# Fitting a nanobody to an excisionase-family protein

A site that mixes charged, aromatic and aliphatic side chains across helices and loops poses a chemical problem: a binder must match its shape while compensating for the water it strips from polar groups. Here the target is an excisionase-family DNA binding domain-containing protein from Brevibacterium, possibly one domain of it, and the binder is a nanobody.

Target sequence: MSDSPMRPRAYSTTDAAKYLGISRHTLEAWRVQGRGPAYRRLGTGHAARAMYLVEDLDSWIDSLETVGGGR

Starting nanobody: QVQLQESGGGLVQPGGSLRLSCAASGRTISDDGMSWFRQAPGKEREFVAVAQAGGGSTFYADSVQGRFTVSRDDAKNTVYLQMNSLKPEDTAVYYCAIIDIDDSGRVKIYWGQGTQVTVSA

Here is the predicted structure of the unmutated complex.
């Protein structure tokens, strides 16, 4: 599998939180509240895990209210 | 009012090094994750690196892993990006950013002004 051009295209909740620079607890709370980046569920029933696509993380960042002089 | 100001950009030859700084004012960053993004001409902005709060972990885009190091000095309210082994494809405006949740639960992103990095033969 190292021959695949495989950056992680999907992150666990823990790694997605790192990507965003927020706590894992915050990101989990956002899922409950219906906020934050789009995510996918892998698995069935109550064992389903949330996974975040890099594309969805980036799109969500671009949708945020910007404060300051950046883009 | 929160302001982020990047500095340390410039023109460098391939294989060279630069150290970027992002100084924050109006906010103590010790509890914030501090992120670096970049945007090259004609491209979408992309994530580069993050230094998590409280001496937490760092995380890097694959394209810079092993070449860039993010660090923070909370006493100076500043985050750094050490860029080594620079390549022409690293040419971009580099921005620092903080994603923040205010007391009302509203999510905002604070951006710096940007600093230009040009890597040219």
């Amino acid at each position: 599998m190292s021959d695949s051009p495989m950056r992680p295209r999907a992150y666990s909740t823990t790694d997605a939180a790192k990507y965003l620079g927020i706590s894992r607890h915050t990101l989990e709370a956002w899922r409950v509240q219906g906020r934050g980046p789009a995510y996918r569920r892998l698995g069935t029933g109550h064992a389903a895990r949330a996974m975040y696509l890099v594309e969805d993380l980036d799109s969500w960042i671009d949708s945020l209210e910007t404060v300051g002089g950046g883009r | 009012q929160v302001q982020l100001q990047e500095s340390g950009g410039g023109l460098v030859q391939p294989g060279g090094s630069l150290r970027l700084s992002c100084a924050a004012s109006g906010r103590t960053i010790s509890d914030d994750g501090m992120s670096w993004f970049r945007q090259a001409p004609g491209k979408e902005r992309e994530f580069v690196a993050v230094a998590q709060a409280g001496g937490g972990s760092t995380f890097y885009a694959d394209s810079v892993q092993g070449r860039f190091t993010v660090s923070r000095d909370d006493a100076k309210n500043t985050v750094y990006l050490q860029m080594n082994s620079l390549k022409p494809e690293d040419t971009a405006v580099y921005y620092c950013a903080i994603i923040d949740i205010d007391d009302s639960g509203r999510v905002k992103i604070y951006w710096g002004q940007g600093t230009q990095v040009t890597v040219s033969a």

All structures and binding effects here are computed, not measured. Numbering runs sequentially along each chain rather than by an antibody scheme, and residues belong to the binder unless assigned to the target. Each round makes replacements in the template, the best design so far.

## Round 1: D31G + K108R

Problem: Would you expect D31G + K108R to help this binder engage the target?

Solution: Yes, it should help, and this becomes the template. The starting design has no reliable pose, whereas Arg108 in CDR3 now rests against target Glu65 and Val67. Gly31 in CDR1 makes no lasting contact, but either replacement could be responsible.

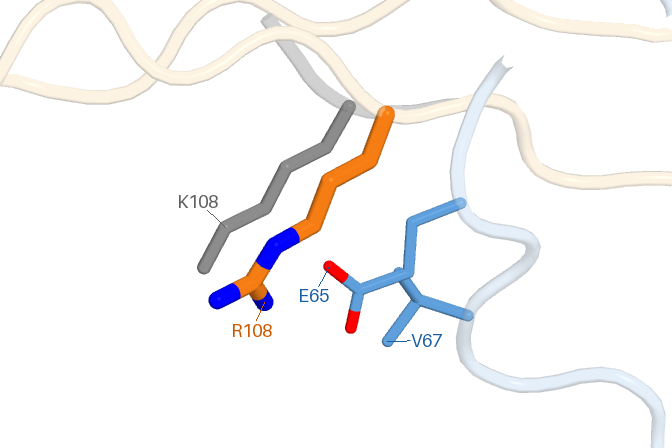
K108R beside target Glu65 and Val67, with the old side chain gray, the new one orange and target residues blue. These views use one predicted model apiece and draw its polar contacts as dashes; a bond that most other predictions lack is treated as absent in the text.

## Round 2: G33N + I99F

Problem: How would you characterise the impact of G33N + I99F on the bound state?

Solution: The modelled bound state is greatly destabilised. In the template, Gly33 in CDR1 grazes target Gly21, and Ile99 in CDR3 sits against target Leu20, Trp60 and Leu64. Enlarging both leaves no convincing pose, perhaps through crowding.

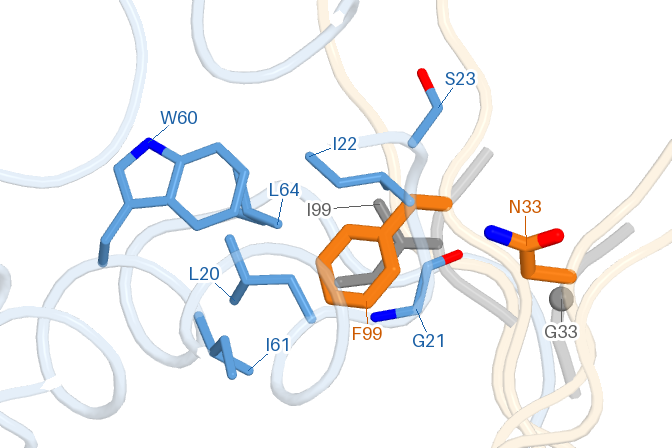
I99F and G33N near target Leu20, Gly21, Trp60 and Leu64.

## Round 3: V107M

Problem: Could you say whether the binder attaches better after V107M?

Solution: No, it is predicted to attach far less well. Val107 in CDR3 nestles against target Trp30, Trp60 and Leu64. Methionine is also nonpolar but yields no dependable pose, suggesting that valine's compact shape matters.

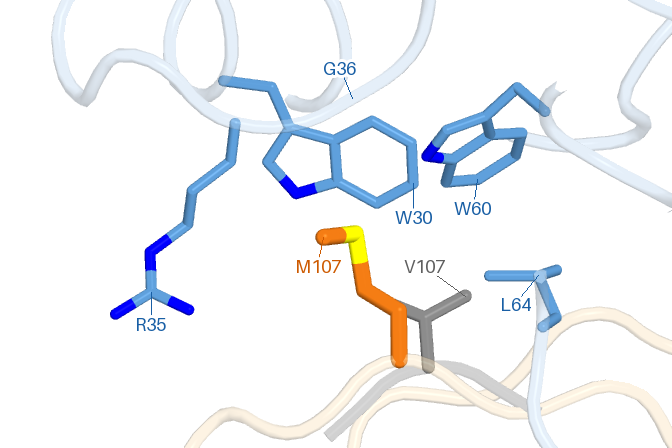
V107M near target Trp30, Trp60 and Leu64.

## Round 4: R108G

Problem: Say whether R108G hurts or helps binding.

Solution: It hurts predicted binding. Arg108 lies against target Glu65 and Val67, while glycine only brushes these and target Leu64. Lost side-chain packing or a looser backbone could explain this.

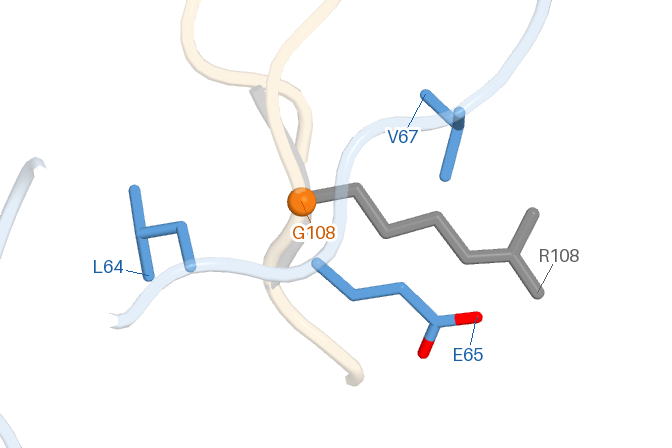
R108G beside target Leu64, Glu65 and Val67.

## Round 5: V107K

Problem: Consider V107K. Does it raise, lower or preserve binding?

Solution: It sharply lowers computed binding, and no credible pose remains. Lysine brings length and charge to where valine meets target Trp30, Trp60 and Leu64. As with methionine, the longer chain probably fits poorly.

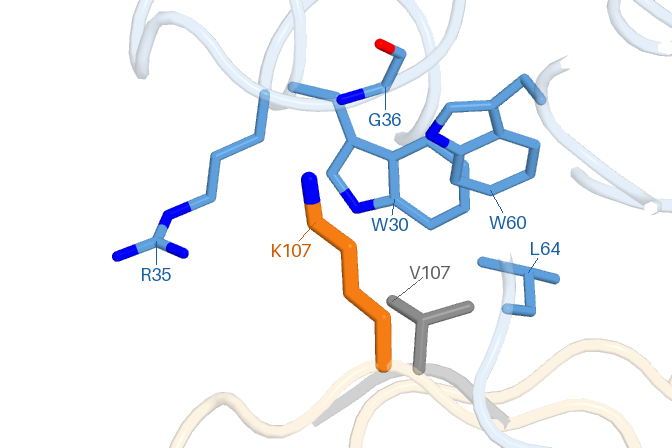
V107K near target Trp30, Arg35, Trp60 and Leu64.

## Round 6: S35M + F59Q

Problem: Would the binder bind better or worse after S35M + F59Q?

Solution: Worse, by prediction. Met35 in CDR1 presses on target Leu20, which serine only skims. In CDR2, however, Phe59 covers target Tyr11, Asp15, Lys18 and Tyr19, and glutamine hardly reaches them. Losing the ring plausibly outweighs any gain.

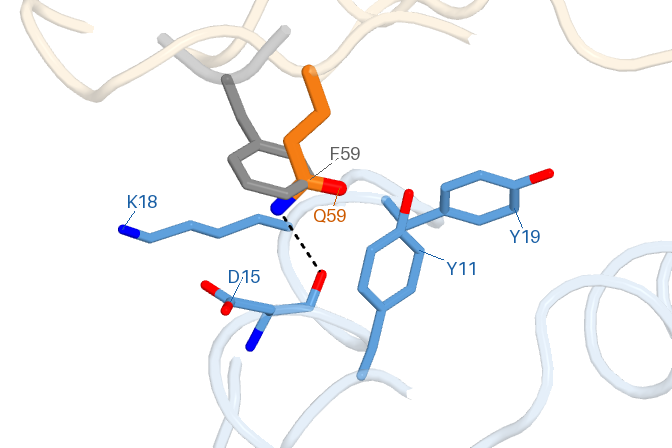
F59Q beside target Tyr11, Asp15, Lys18 and Tyr19.

## Round 7: G33A + Q52D + S104D

Problem: Would you expect G33A + Q52D + S104D to help engagement?

Solution: No, it should hinder engagement severely, with no trustworthy pose. In the template, Gln52 in CDR2 meets target Lys18 and Gly21, Gly33 grazes that same glycine, and Ser104 in CDR3 has no steady partner. Added bulk or charge may be responsible, but the effects cannot be separated.

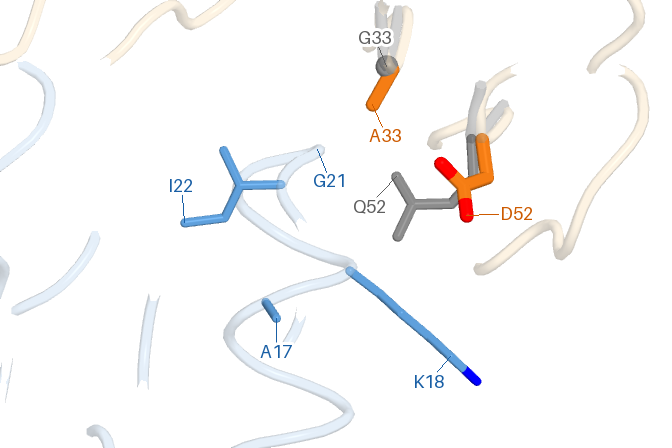
Q52D and G33A laid onto the template's pose, near target Lys18 and Gly21.

## Round 8: Q52K + I99T + Y110M

Problem: How does Q52K + I99T + Y110M affect the bound state?

Solution: The computed bound state is strongly destabilised, and its pose becomes uncertain. Lys52 might repel target Lys18, Thr99 offers target Leu20, Trp60 and Leu64 less nonpolar surface, and Met110 removes a CDR3 ring that rests on target Val67. Any of these could contribute.

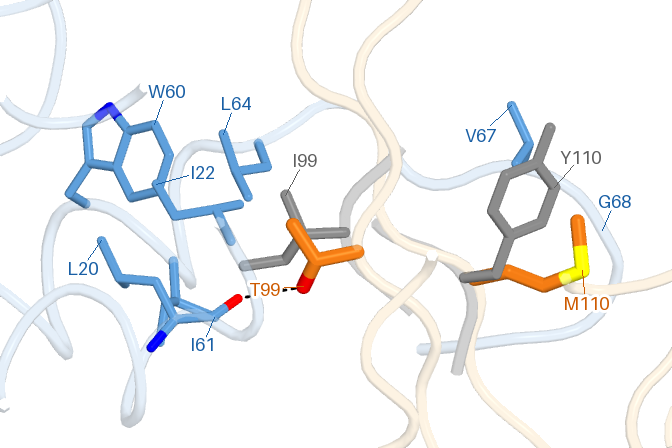
I99T and Y110M near target Leu20, Trp60, Leu64 and Val67.

## Round 9: F59Q + R108D

Problem: After F59Q + R108D, does the binder attach better than before?

Solution: No, it is expected to attach much less well, without a settled pose. The ring against target Tyr11 and Tyr19 is lost again, and Asp108 would put negative charge near target Glu65. Repulsion may compound the lost packing.

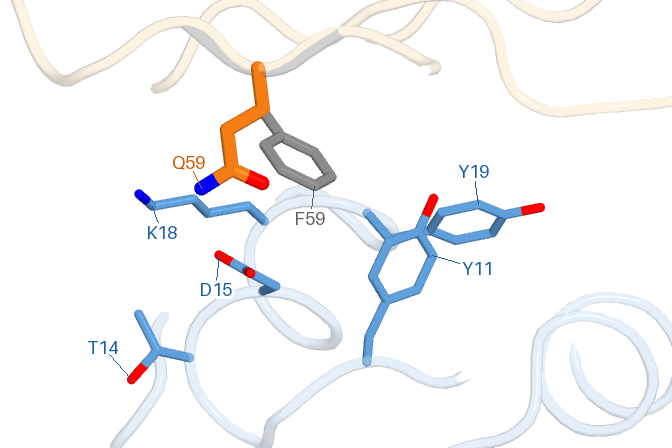
F59Q laid onto the template's pose, near target Tyr11, Asp15, Lys18 and Tyr19.

## Round 10: S35A

Problem: Say whether S35A hurts or helps binding.

Solution: It hurts badly in the prediction, leaving no reliable pose. Ser35 only lightly touches target Tyr19, Leu20 and Gly21, so its contacts do not explain why removing a hydroxyl costs so much.

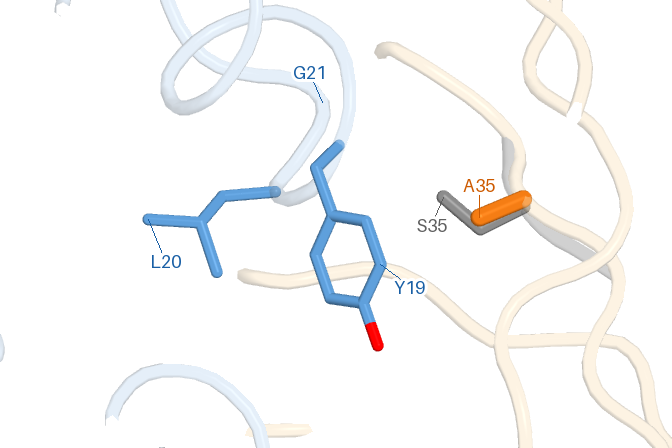
S35A beside target Tyr19, Leu20 and Gly21.

## Round 11: Q52L

Problem: Consider Q52L. Does it raise, lower or preserve binding?

Solution: It raises predicted binding and joins the template. Like glutamine, leucine lies against target Lys18 and Gly21. A nonpolar side chain may better suit lysine's hydrocarbon stem and cost less to remove from water.

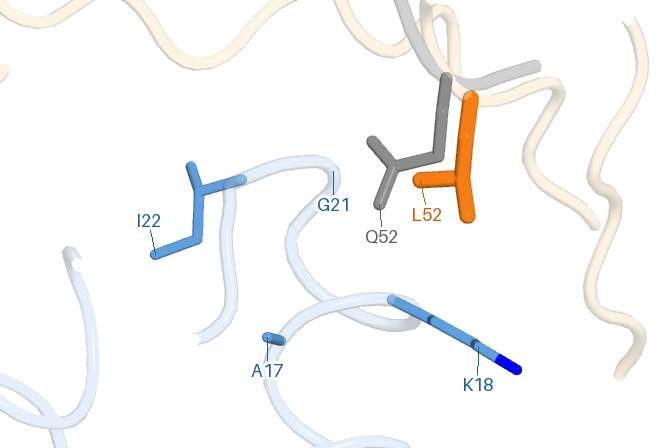
Q52L beside target Lys18 and Gly21.

## Round 12: D32N

Problem: Would the binder bind better or worse after D32N?

Solution: Better, as modelled, so Asn32 is carried forward. The replacement removes a negative charge from CDR1, but neither residue steadily touches the target, and contacts leave the gain unexplained.

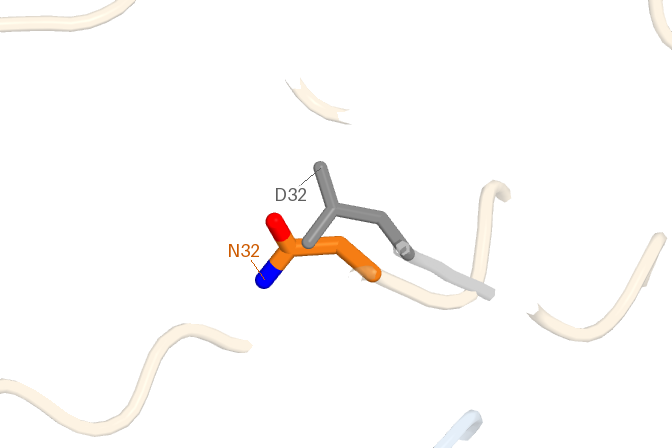
D32N, with no target residue close enough to draw.

## Round 13: L52Q

Problem: Would you expect L52Q to help this binder engage the target?

Solution: No, it should hinder engagement, so Leu52 stays. Glutamine keeps contact with target Gly21 and hydrogen-bonds to the backbone of target Ile22, but gives up packing against target Lys18. The new bond apparently does not compensate.

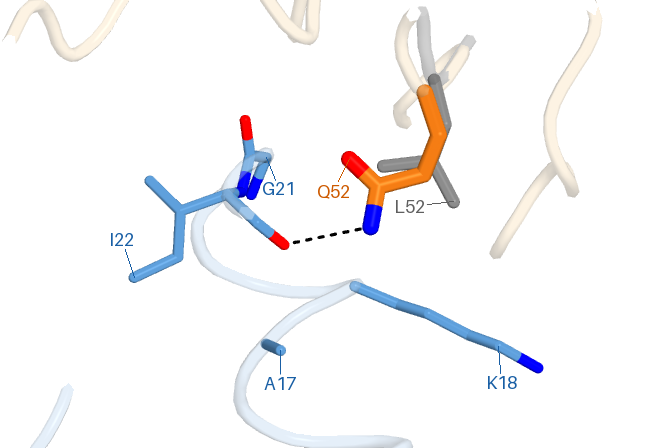
L52Q beside target Lys18, Gly21 and Ile22.

## Round 14: I29T + V50I + D103S

Problem: How would you characterise the impact of I29T + V50I + D103S on the bound state?

Solution: The modelled bound state is stabilised, and all three enter the template. Val50 in CDR2 skims target Lys18 and Gly21, and the larger isoleucine also brushes target Tyr19 and Leu20. Positions 29 in CDR1 and 103 in CDR3 make no lasting contact before or after.

Elsewhere, framework Tyr95 gains contact with target Gly70, and Arg45 meets target Arg71 despite their like charges. Gly33 loses its backbone hydrogen bond to target Gly21, Leu52 leaves that glycine, and Arg108 leaves target Val67. The interface seems to shift, and no single replacement can be credited.

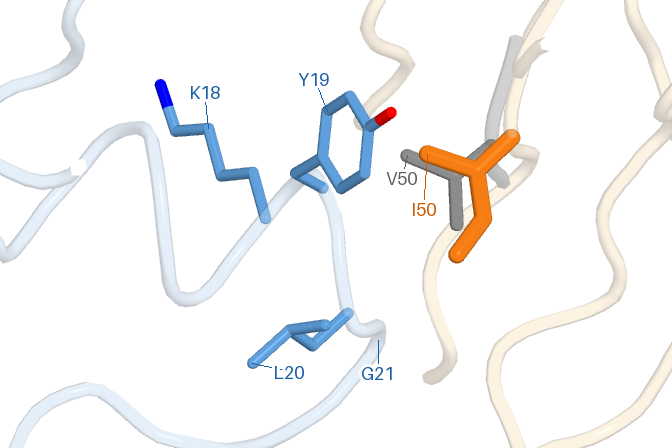
V50I beside target Lys18, Tyr19, Leu20 and Gly21.

## Round 15: I50L + L52Y + R108L

Problem: Could you say whether the binder attaches better after I50L + L52Y + R108L?

Solution: No, predicted attachment is far weaker. Leu50 settles against target Lys18 and Gly21, Tyr52 adds a hydrogen bond to the backbone of target Ile22, and Leu108 still meets target Glu65. However, Arg45 parts from target Arg71 and Ile99 from target Ile61. These shifts, or the lost positive charge at 108, may outweigh the gains.

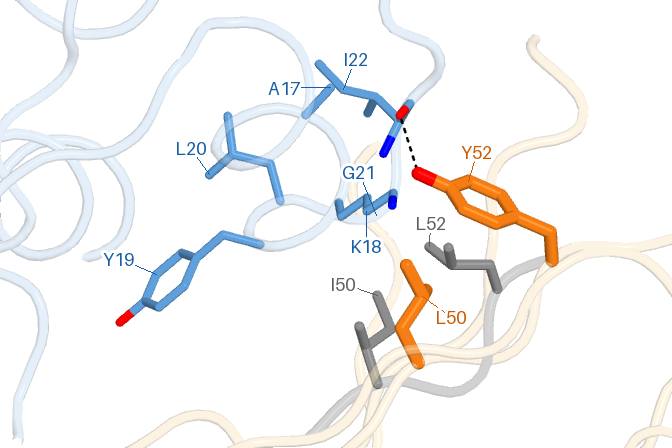
L52Y and I50L near target Lys18, Gly21 and Ile22.

## Round 16: L52F + I101Y

Problem: Say whether L52F + I101Y hurts or helps binding.

Solution: It greatly hurts computed binding. Phe52 reaches target Gly21 as well as Lys18, and Tyr101 in CDR3 keeps isoleucine's contact with target Trp30 while adding a hydrogen bond to it. Arg106, however, loses its salt bridge to target Glu65. Accommodating the rings may disturb CDR3, though contacts only partly explain the drop.

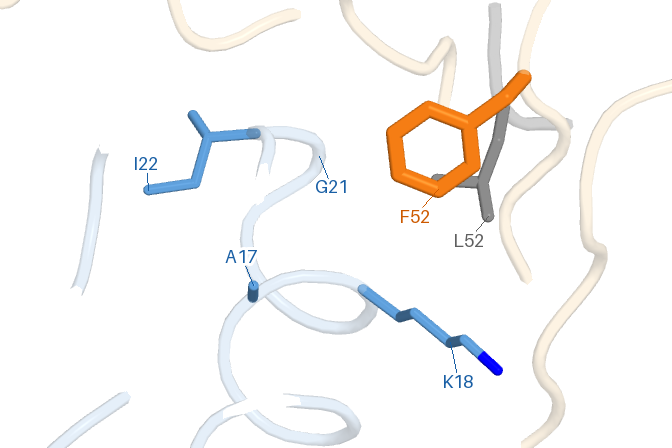
L52F beside target Lys18 and Gly21.

## Round 17: I50R + I109F + Y110R

Problem: Consider I50R + I109F + Y110R. Does it raise, lower or preserve binding?

Solution: It steeply lowers expected binding, and no convincing pose emerges. Ile109 in CDR3 lies against target Leu64 and Thr66 and pairs its backbone with target Glu65 and Val67. A ring might disrupt this, while the arginines bring charge near target Lys18 and Val67. No one cause is isolated.

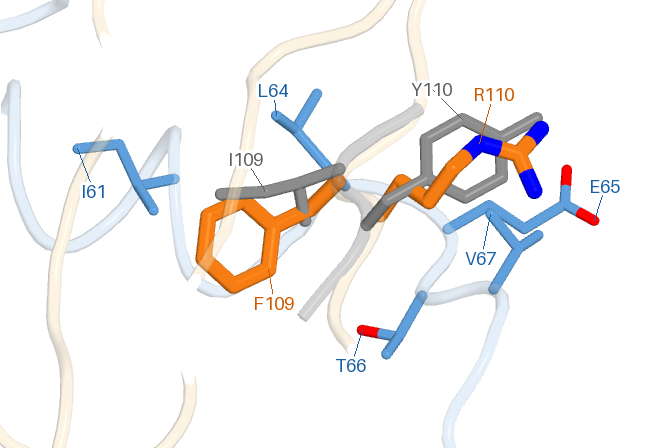
I109F and Y110R near target Leu64, Glu65, Thr66 and Val67.

## Round 18: I109Y

Problem: Would the binder bind better or worse after I109Y?

Solution: Much worse, by prediction. Tyrosine reaches target Ile61 and hydrogen-bonds to the backbone of target Leu20, but loses packing against target Thr66 and the backbone bond to target Glu65. Ile99 changes partners, and framework packing against target Gly70 and Arg71 is reduced. The ring probably pushes the target's terminal segment out of place.

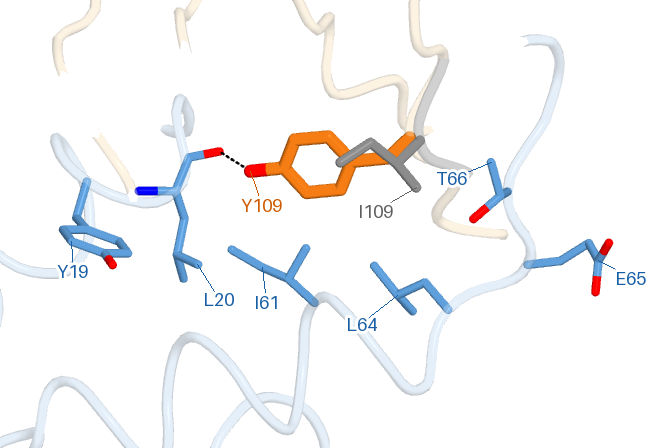
I109Y near target Leu20, Ile61, Leu64, Glu65 and Thr66.

## The resulting design

The best design is the round 14 template, predicted to bind far better than the start, with a confidently modelled interface. It carries I29T + D31G + D32N + V50I + Q52L + D103S + K108R.

Final sequence: QVQLQESGGGLVQPGGSLRLSCAASGRTTSGNGMSWFRQAPGKEREFVAIALAGGGSTFYADSVQGRFTVSRDDAKNTVYLQMNSLKPEDTAVYYCAIIDIDSSGRVRIYWGQGTQVTVSA

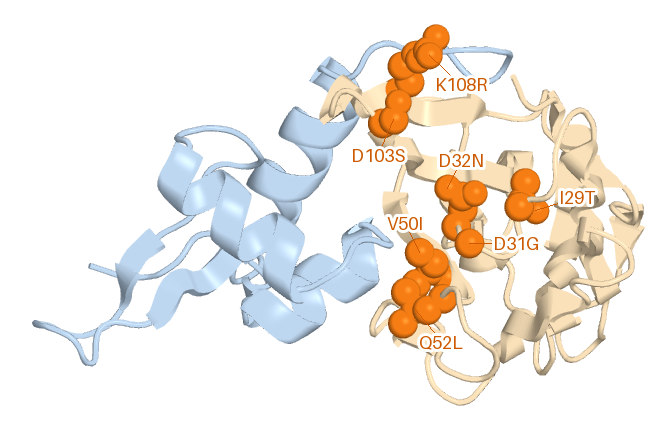
The final complex, with the target pale blue, the binder pale orange and side chains that differ from the start as orange spheres.

## What this target wants

The predictions favor branched aliphatic side chains in CDR3: Ile99, Ile101, Val107 and Ile109 together cover target Leu20, Trp30, Trp60, Ile61 and Leu64. Single replacements support this most directly at 107 and 109. The backbones of Ile109, Trp111 and Gly112 hydrogen-bond to the target's terminal segment, while Arg106 forms a salt bridge with target Glu65 and Arg108 lies against it.

Around target Lys18 and Tyr19, the favored combination is aromatic Phe59, nonpolar Leu52 and Ile50, and an unchanged Ser35.

The predictions discourage longer side chains at 107, rings at 109, glycine at 108, alanine at 35 and glutamine in place of Leu52. They also warn against chasing an extra side-chain hydrogen bond at the expense of existing packing or backbone pairing.